Client: The target is the flagellar assembly factor FliW from an unclassified Pseudomonas.

Target sequence: MRDGKMSTHQKDPLNDLTDFNDRTLNGWVPDVIPSDPIEFRLRRAGDYYLYQEIRAPGAFLLEKRFPALPPSDFVFRFDCNIQLNFEVTLTSFEDNEIVIVPVVGSPNWTTLTIPFTLSRAHERGVKLLFAISFGRHFEPPAALSIDNLHLIQVPA

Starting minibinder: LPHRNLERFTTNAKPLDPDGKEYTATALIDLDTGEIVELDVTADDGSSTDGVPDDTMAQLDNRAVFIIYMQLRNR

Predicted complex (target, then binder):
């Protein structure tokens, strides 16, 4: 084991998991619009996920602030069960990074993995917006189901 | 007919097709629910969208919705 010199200037890489199993949002803040309720639903015993009914074109928005970070590569991963086509947007407001991923819907739970990069240090933290948007090309009502939001800093 | 609190938004950032062609979207939004009750997407160069592939139009819709919601949350 290395002595304490490494511990004074090292932080564990960010590894933030939101599994909804405690029925909390783990610091993710939903947008106040649309006003449709979000729910914690049971996928199987002990395994809750986040749910929203989709009745019209719109977006599902979650944001979370993270502590000070150096320039880094990241992976954002989440599970989804969304049978309509949609678009995922991942935005870091302080870095002006925007990643846009069009997604073909699936009748099954799938895992999406989205790499992104913070290009500079963020001494006061960074706010990440996670958005799922839907246009007119679906038969309402539809279901948005997500789980296991996982932000992983790739070690340098 | 229900009385709705409606407001019209026009995208201030441009949705792009895969070739980088710019579009403008206009949405009519119910401010109480966040529902988009009307959405129109038009090409900035004035060309018809009739020949645009359906998958491209769906992507433009999805991007327009994101842009409009960002404008809505920032008002």
């Amino acid at each position: 084991m290395r002595d304490g010199k490494m511990s004074t200037h090292q932080k564990d890489p960010l590894n933030d998991l939101t599994d909804f199993n405690d029925r909390t949002l783990n610091g993710w803040v939903p947008d106040v619009i649309p006003s449709d309720p979000i729910e914690f639903r049971l996928r199987r015993a002990g395994d809750y996920y986040l749910y929203q009914e989709i009745r019209a074109p719109g977006a599902f928005l979650l944001e979370k602030r993270f502590p000070a970070l150096p320039p880094s590569d990241f992976v954002f991963r989440f599970d989804c069960n969304i049978q309509l086509n949609f678009e995922v947007t991942l935005t870091s407001f302080e870095d002006n990074e925007i990643v846009i991923v069009p997604v073909v819907g699936s009748p099954n739970w799938t895992t999406l993995t989205i790499p992104f990069t913070l290009s500079r240090a963020h001494e006061r933290g960074v706010k990440l917006l996670f958005a799922i948007s839907f246009g007119r090309h679906f038969e309402p009502p539809a279901a948005l189901s997500i789980d296991n939001l996982h932000l992983i800093q790739v070690p340098a | 007919l229900p009385h709705r609190n409606l407001e019209r938004f026009t995208t201030n950032a441009k949705p792009l097709d895969p070739d980088g062609k710019e579009y403008t979207a206009t949405a009519l939004i119910d401010l109480d629910t966040g529902e988009i009750v009307e959405l129109d997407v038009t090409a900035d160069d004035g060309s018809s969208t009739d020949g645009v592939p359906d998958d491209t139009m769906a992507q433009l819709d999805n991007r327009a919705v994101f842009i409009i919601y960002m404008q809505l949350r920032n008002r």

Consultant: All the structures and binding outcomes we discuss are computed predictions, and none is a measurement.

Client: What does A58->L/N62->R do to the binder?

Consultant: Both sit on its helix. A58 rests against the target's H137, while N62 contacts F86, E87 and F134 and hydrogen bonds with S133 and the G135 backbone. The result is a large predicted loss, with no reliable binding pose. Arginine is probably too long for the asparagine's close-fitting site, though leucine may contribute.

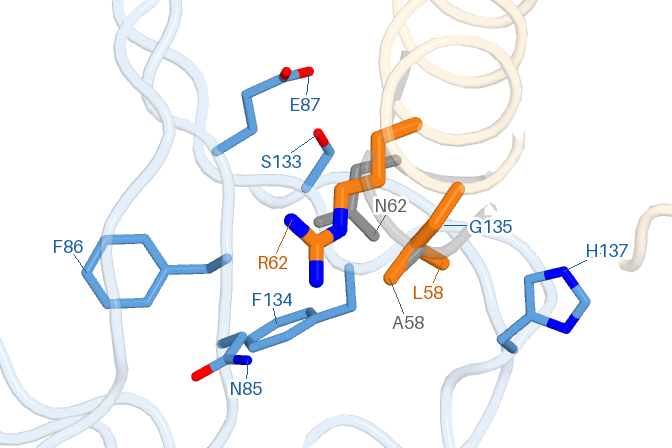
A58->L/N62->R near the target's F86, G135 and H137, with old side chains gray, new ones orange and target residues blue. Here and below, any dashes link polar atoms that lie close in one sampled model; a bond that most other predictions lack is treated as absent in the text.

Client: What about Q59->Y/R63->E on the same helix?

Consultant: Q59 lies against the target's P102, and R63 forms a salt bridge with its E87. The variant ranks lower than the parent, the best design so far, and its placement is uncertain. Reversing the charge puts one acid beside another, a likely cost that cannot be separated from the tyrosine's effect.

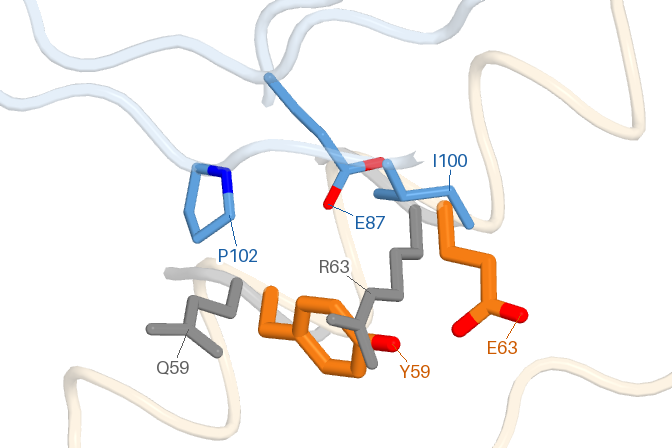
Q59->Y/R63->E beside the target's E87, I100 and P102.

Client: And L72->A/R73->I?

Consultant: Near the end of the helix, L72 contacts the target's I33, and R73 pairs with its acidic D31 and E63. This pair underperforms in silico. Alanine only grazes I33, and isoleucine meets D31 and I33 but cannot form salt bridges. The binder's D61 also loses its hydrogen bond to the target's R136 backbone. Giving up both charge pairing and packing plausibly explains the drop.

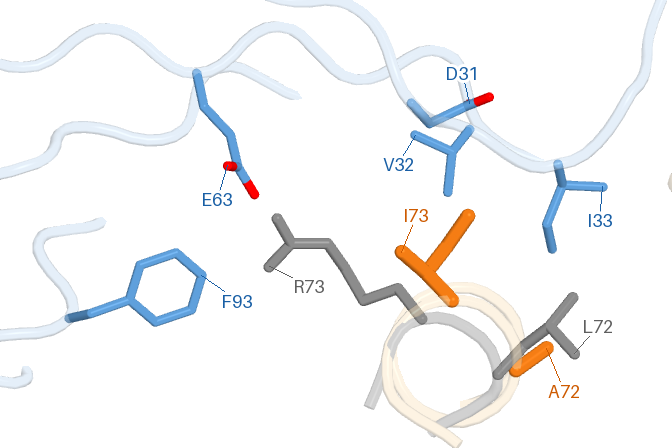
L72->A/R73->I with the target's D31, I33 and E63.

Client: How does A58->H/D61->E fare?

Consultant: A58 touches the target's H137. D61, a helical turn along, hydrogen bonds to H137 and the R136 backbone, and forms a salt bridge with R136. Together the mutations give a predicted gain and become the parent. H58 keeps the H137 contact and adds a hydrogen bond to the target's N85. E61 retains only the backbone bond, and the binder's M70 loses contact with the target's F93. The new bond may help, but neither mutation is tested alone.

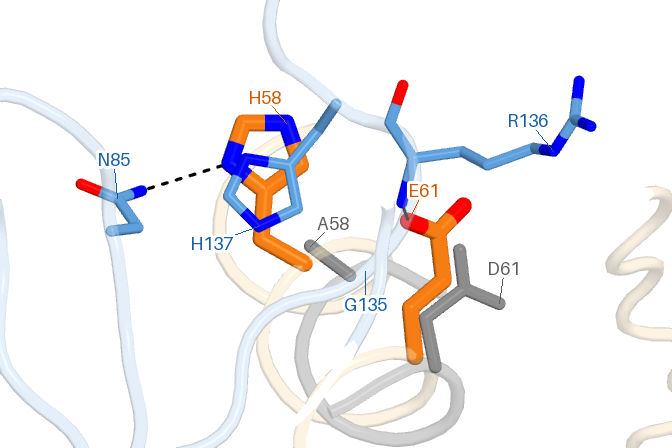
A58->H/D61->E near the target's N85, R136 and H137.

Client: What happens with Q59->H/L72->M?

Consultant: The binder's Q59 sits against the target's P102, and L72 is the helix residue that met I33 in the starting design. The variant ranks far lower, without a dependable pose. A ring may fit beside P102 less well than flexible glutamine, which would also agree with the tyrosine result, but methionine could share the blame.

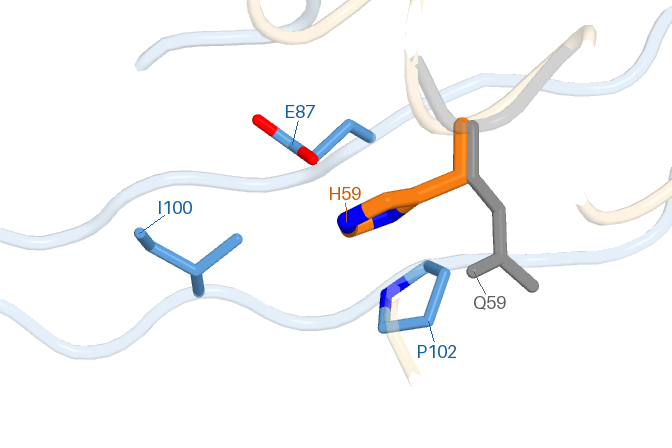
Q59->H overlaid on the parent's pose, near the target's E87, I100 and P102.

Client: And H58->D/N62->D?

Consultant: H58 bonds to the target's N85 and touches H137. N62 lies among F86, S133 and F134, with hydrogen bonds that include the N85 and G135 backbones. The predicted loss is large, and no convincing complex emerges. Aspartate is about asparagine's size, but its side chain cannot donate hydrogen bonds to backbone carbonyls. Two added acids near the target's E87 may also be unfavorable.

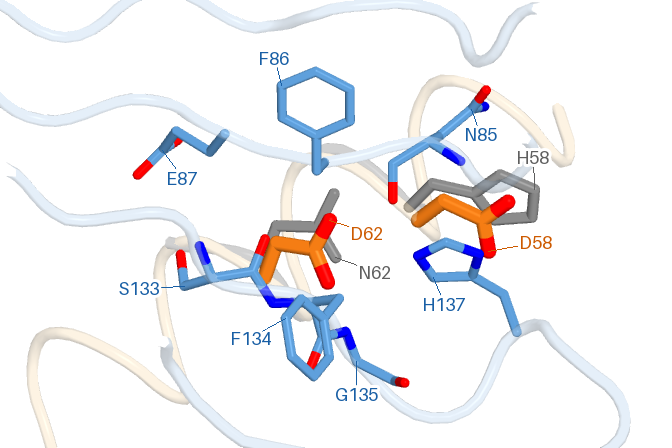
H58->D/N62->D overlaid on the parent's pose, by the target's N85, E87, G135 and H137.

Client: How about G34->V/I36->Q, in a binder loop?

Consultant: G34 just brushes the target's I33, and I36 packs against its P57. This variant underperforms badly in silico and has no trustworthy pose. Glutamine makes a hydrophobic contact polar, and valine may prevent a backbone turn that glycine allows. Either could be responsible.

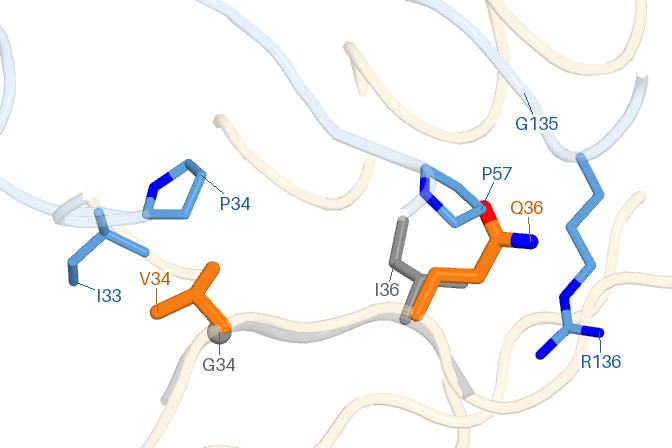
G34->V/I36->Q overlaid on the parent's pose, near the target's I33, P34 and P57.

Client: What comes of E38->F/Y69->E/M70->Y?

Consultant: E38, on a binder strand, has no lasting target contact. On the helix, Y69 covers the target's P34, G58 and A59, and M70 meets L129. The round brings a large predicted loss and leaves the binding mode unresolved. Replacing an aromatic ring with a charge on a nonpolar surface is a likely cause, although the two added rings could matter too.

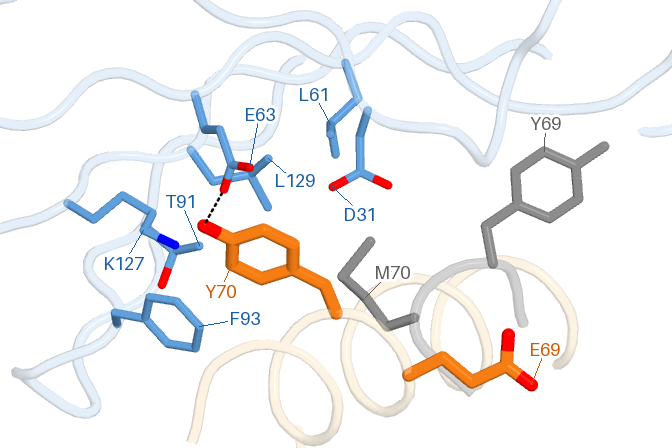
Y69->E/M70->Y near the target's L61, F93 and L129.

Client: And A13->E/F66->H?

Consultant: A13 is in a binder loop with no persistent target contact. F66, on the helix, packs against the target's T89, L129 and A131. The variant outperforms the parent in silico, so both mutations carry forward. H66 stays against T89 and now hydrogen bonds to it, while the L129 and A131 contacts go, as does the bond from the binder's N62 to S133. A polar ring may suit the threonine's hydroxyl better. E13 still makes no steady contact, but an indirect effect remains possible.

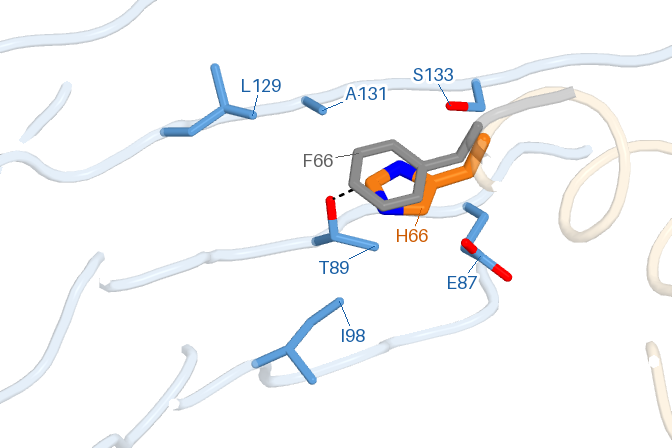
F66->H with the target's T89, L129 and A131.

Client: What does E35->D/I36->T do?

Consultant: These binder loop residues lie against the target's A56 and P57, respectively. The variant ranks well below the parent, with no settled pose. Both side chains become smaller and may no longer reach their partners. As with glutamine, threonine also makes position 36 more polar, which may weaken packing on the proline.

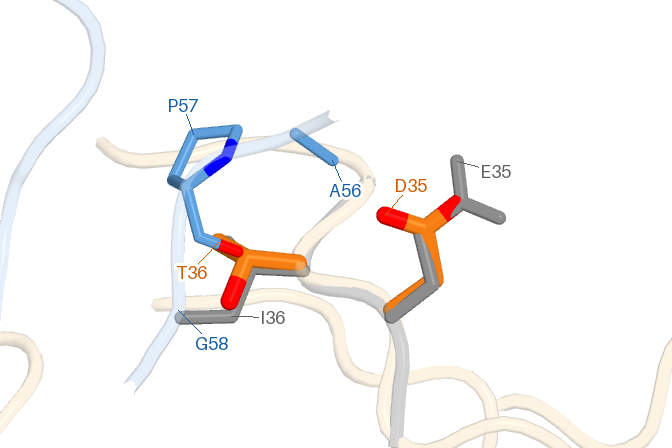
E35->D/I36->T overlaid on the parent's pose, beside the target's A56, P57 and G58.

Client: And V37->E/E38->I, on the adjoining strand?

Consultant: V37 has no regular contact with the target, and E38 only skims its R136. A large predicted loss follows, and the binder cannot be placed reliably. Those sparse contacts do not explain it. Swapping the strand's nonpolar and charged positions might disturb the binder's own fold.

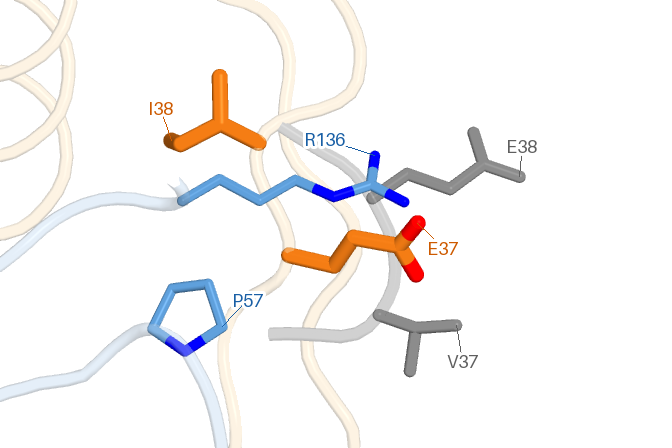
V37->E/E38->I overlaid on the parent's pose, near the target's P57 and R136.

Client: How does H3->N/V52->L/H58->A compare?

Consultant: H3 and V52 are binder loop residues without steady target contacts. H58 hydrogen bonds to the target's N85 and rests on H137. This combination ranks higher and becomes the parent. N3 and L52 form no lasting contacts either. The restored A58 still touches H137 but gives up the N85 bond, and the binder's N62 loses a bond to H137. The contacts do not account for the gain, though they show that histidine's bond to N85 is dispensable here.

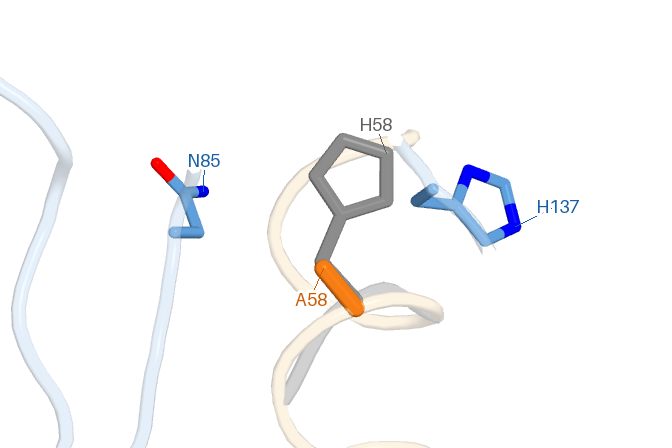
H58->A beside the target's N85 and H137.

Client: What about Q59->M/E61->K/Y69->N?

Consultant: Along the helix, Q59 meets the target's P102, E61 lies against R136 and bonds to its backbone, and Y69 covers I33, G58 and A59. In silico the variant underperforms by a wide margin, with no credible pose. Lysine brings a positive charge toward an arginine, and asparagine removes a broad packing surface. Three simultaneous changes leave the cause open.

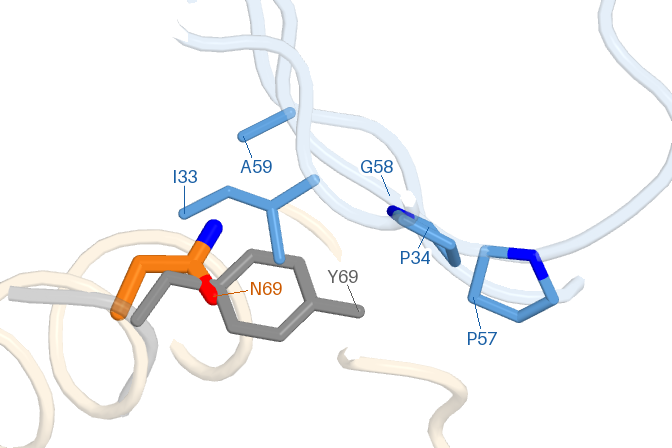
Y69->N overlaid on the parent's pose, near the target's I33, G58 and A59.

Client: And M57->W/E61->T/Y69->D?

Consultant: The binder's M57 contacts the target's H137, E61 engages R136, and Y69 sits over I33, G58 and A59. The predicted loss is large, and the complex is poorly defined. Tryptophan may crowd H137, threonine lacks glutamate's reach and charge, and aspartate is a poor match for a nonpolar patch. Any of these could contribute.

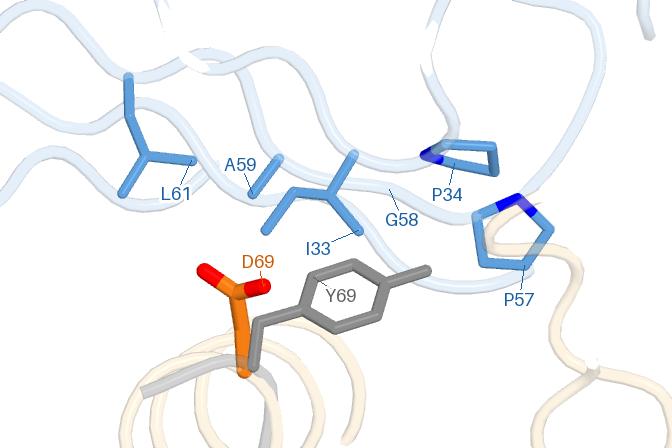
Y69->D overlaid on the parent's pose, with the target's I33, G58, A59 and L61.

Client: How does D54->H/N62->K turn out?

Consultant: D54, early in the helix, has only a faint contact with the target's H137. N62 bonds to the N85 and G135 backbones and nestles against F86 and F134. The pair ranks far lower and yields no reliable pose. Arginine, aspartate and lysine at 62 have each appeared in large predicted losses. This suggests the site favors a compact, neutral amide, although each came with another mutation.

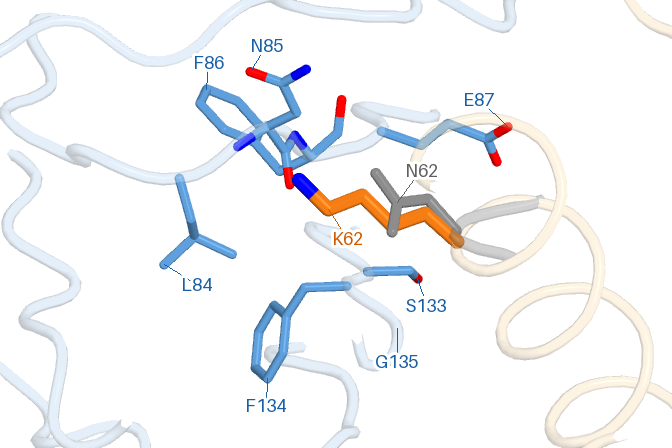
N62->K overlaid on the parent's pose, among the target's N85, F86, F134 and G135.

Client: What happens with T33->Y/Y69->E?

Consultant: T33, in a binder loop, lightly touches the target's P34 and S35, while Y69 packs on I33, G58 and A59. The variant falls far behind the parent in silico, with its position uncertain. Every replacement of Y69 has been smaller and nonaromatic, and each accompanies a large predicted loss. That points to the ring's packing, though the tyrosine added at 33 may carry its own cost.

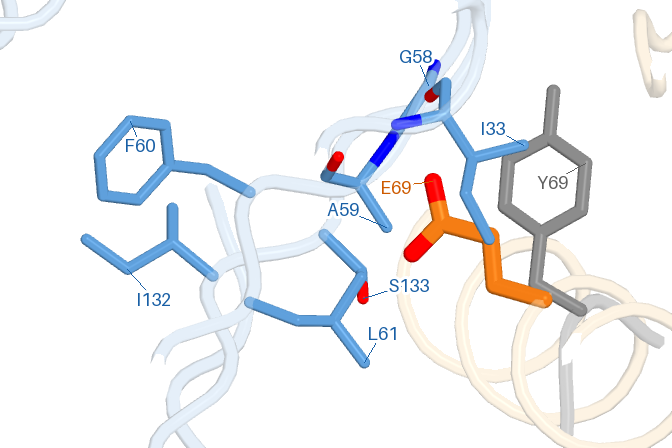
Y69->E overlaid on the parent's pose, near the target's I33, G58 and A59.

Client: And D54->G/E61->Q?

Consultant: D54 grazes the target's H137, and E61 rests on R136 and bonds to its backbone. The outcome is a large predicted loss, without a dependable pose. Glutamine keeps glutamate's length but drops its charge, so an acid may be preferred near R136, consistent with the lysine and threonine rounds. Glycine could also destabilize the start of the helix.

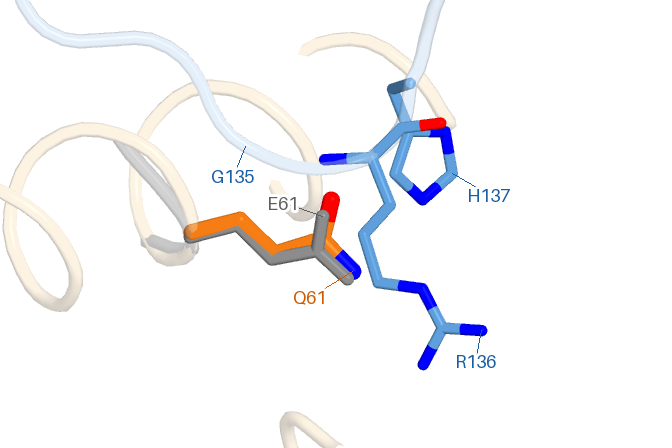
E61->Q overlaid on the parent's pose, beside the target's G135, R136 and H137.

Client: Which design comes out best overall?

Consultant: The one carrying H3->N/A13->E/V52->L/D61->E/F66->H, with position 58 back at alanine. It ranks far higher than the start, and its interface is predicted with confidence.

Final sequence: LPNRNLERFTTNEKPLDPDGKEYTATALIDLDTGEIVELDVTADDGSSTDGLPDDTMAQLENRAVHIIYMQLRNR

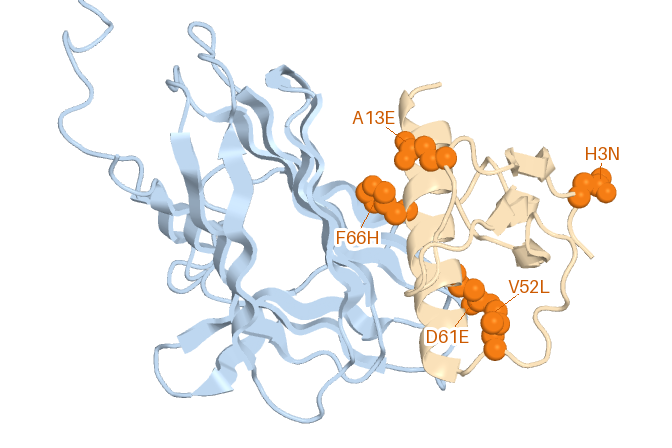
The final complex, with the target pale blue, the binder pale orange and side chains that differ from the start as orange spheres.

Client: What does this target want from a binder?

Consultant: The predictions favor a helix that matches each patch along the target's strands and loops. Since mutations came in groups, the individual preferences are inferences.

The favored binder has asparagine at 62, bonding to the target's N85 and G135 backbones, and an acid at 61 beside R136. Histidine at 66 offers a hydrogen bond to T89, and tyrosine at 69 covers the target's I33, G58 and A59. Arginines at binder positions 63 and 73 meet the target's acids, the first pairing with E87 and the second with D31 and E63.

Around these, the binder keeps D55 bonded to N85, M57 and A58 against H137, Q59 against P102, V65 against G58 and F134, and M70 against L129. Away from the helix, the predictions favor leaving the binder's residues 33 to 38 intact, including the hydrophobic I36.

They disfavor charged residues at 62, small polar or acidic ones at 69, removing the acid at 61, replacing the glutamine at 59, and giving up either arginine's positive charge.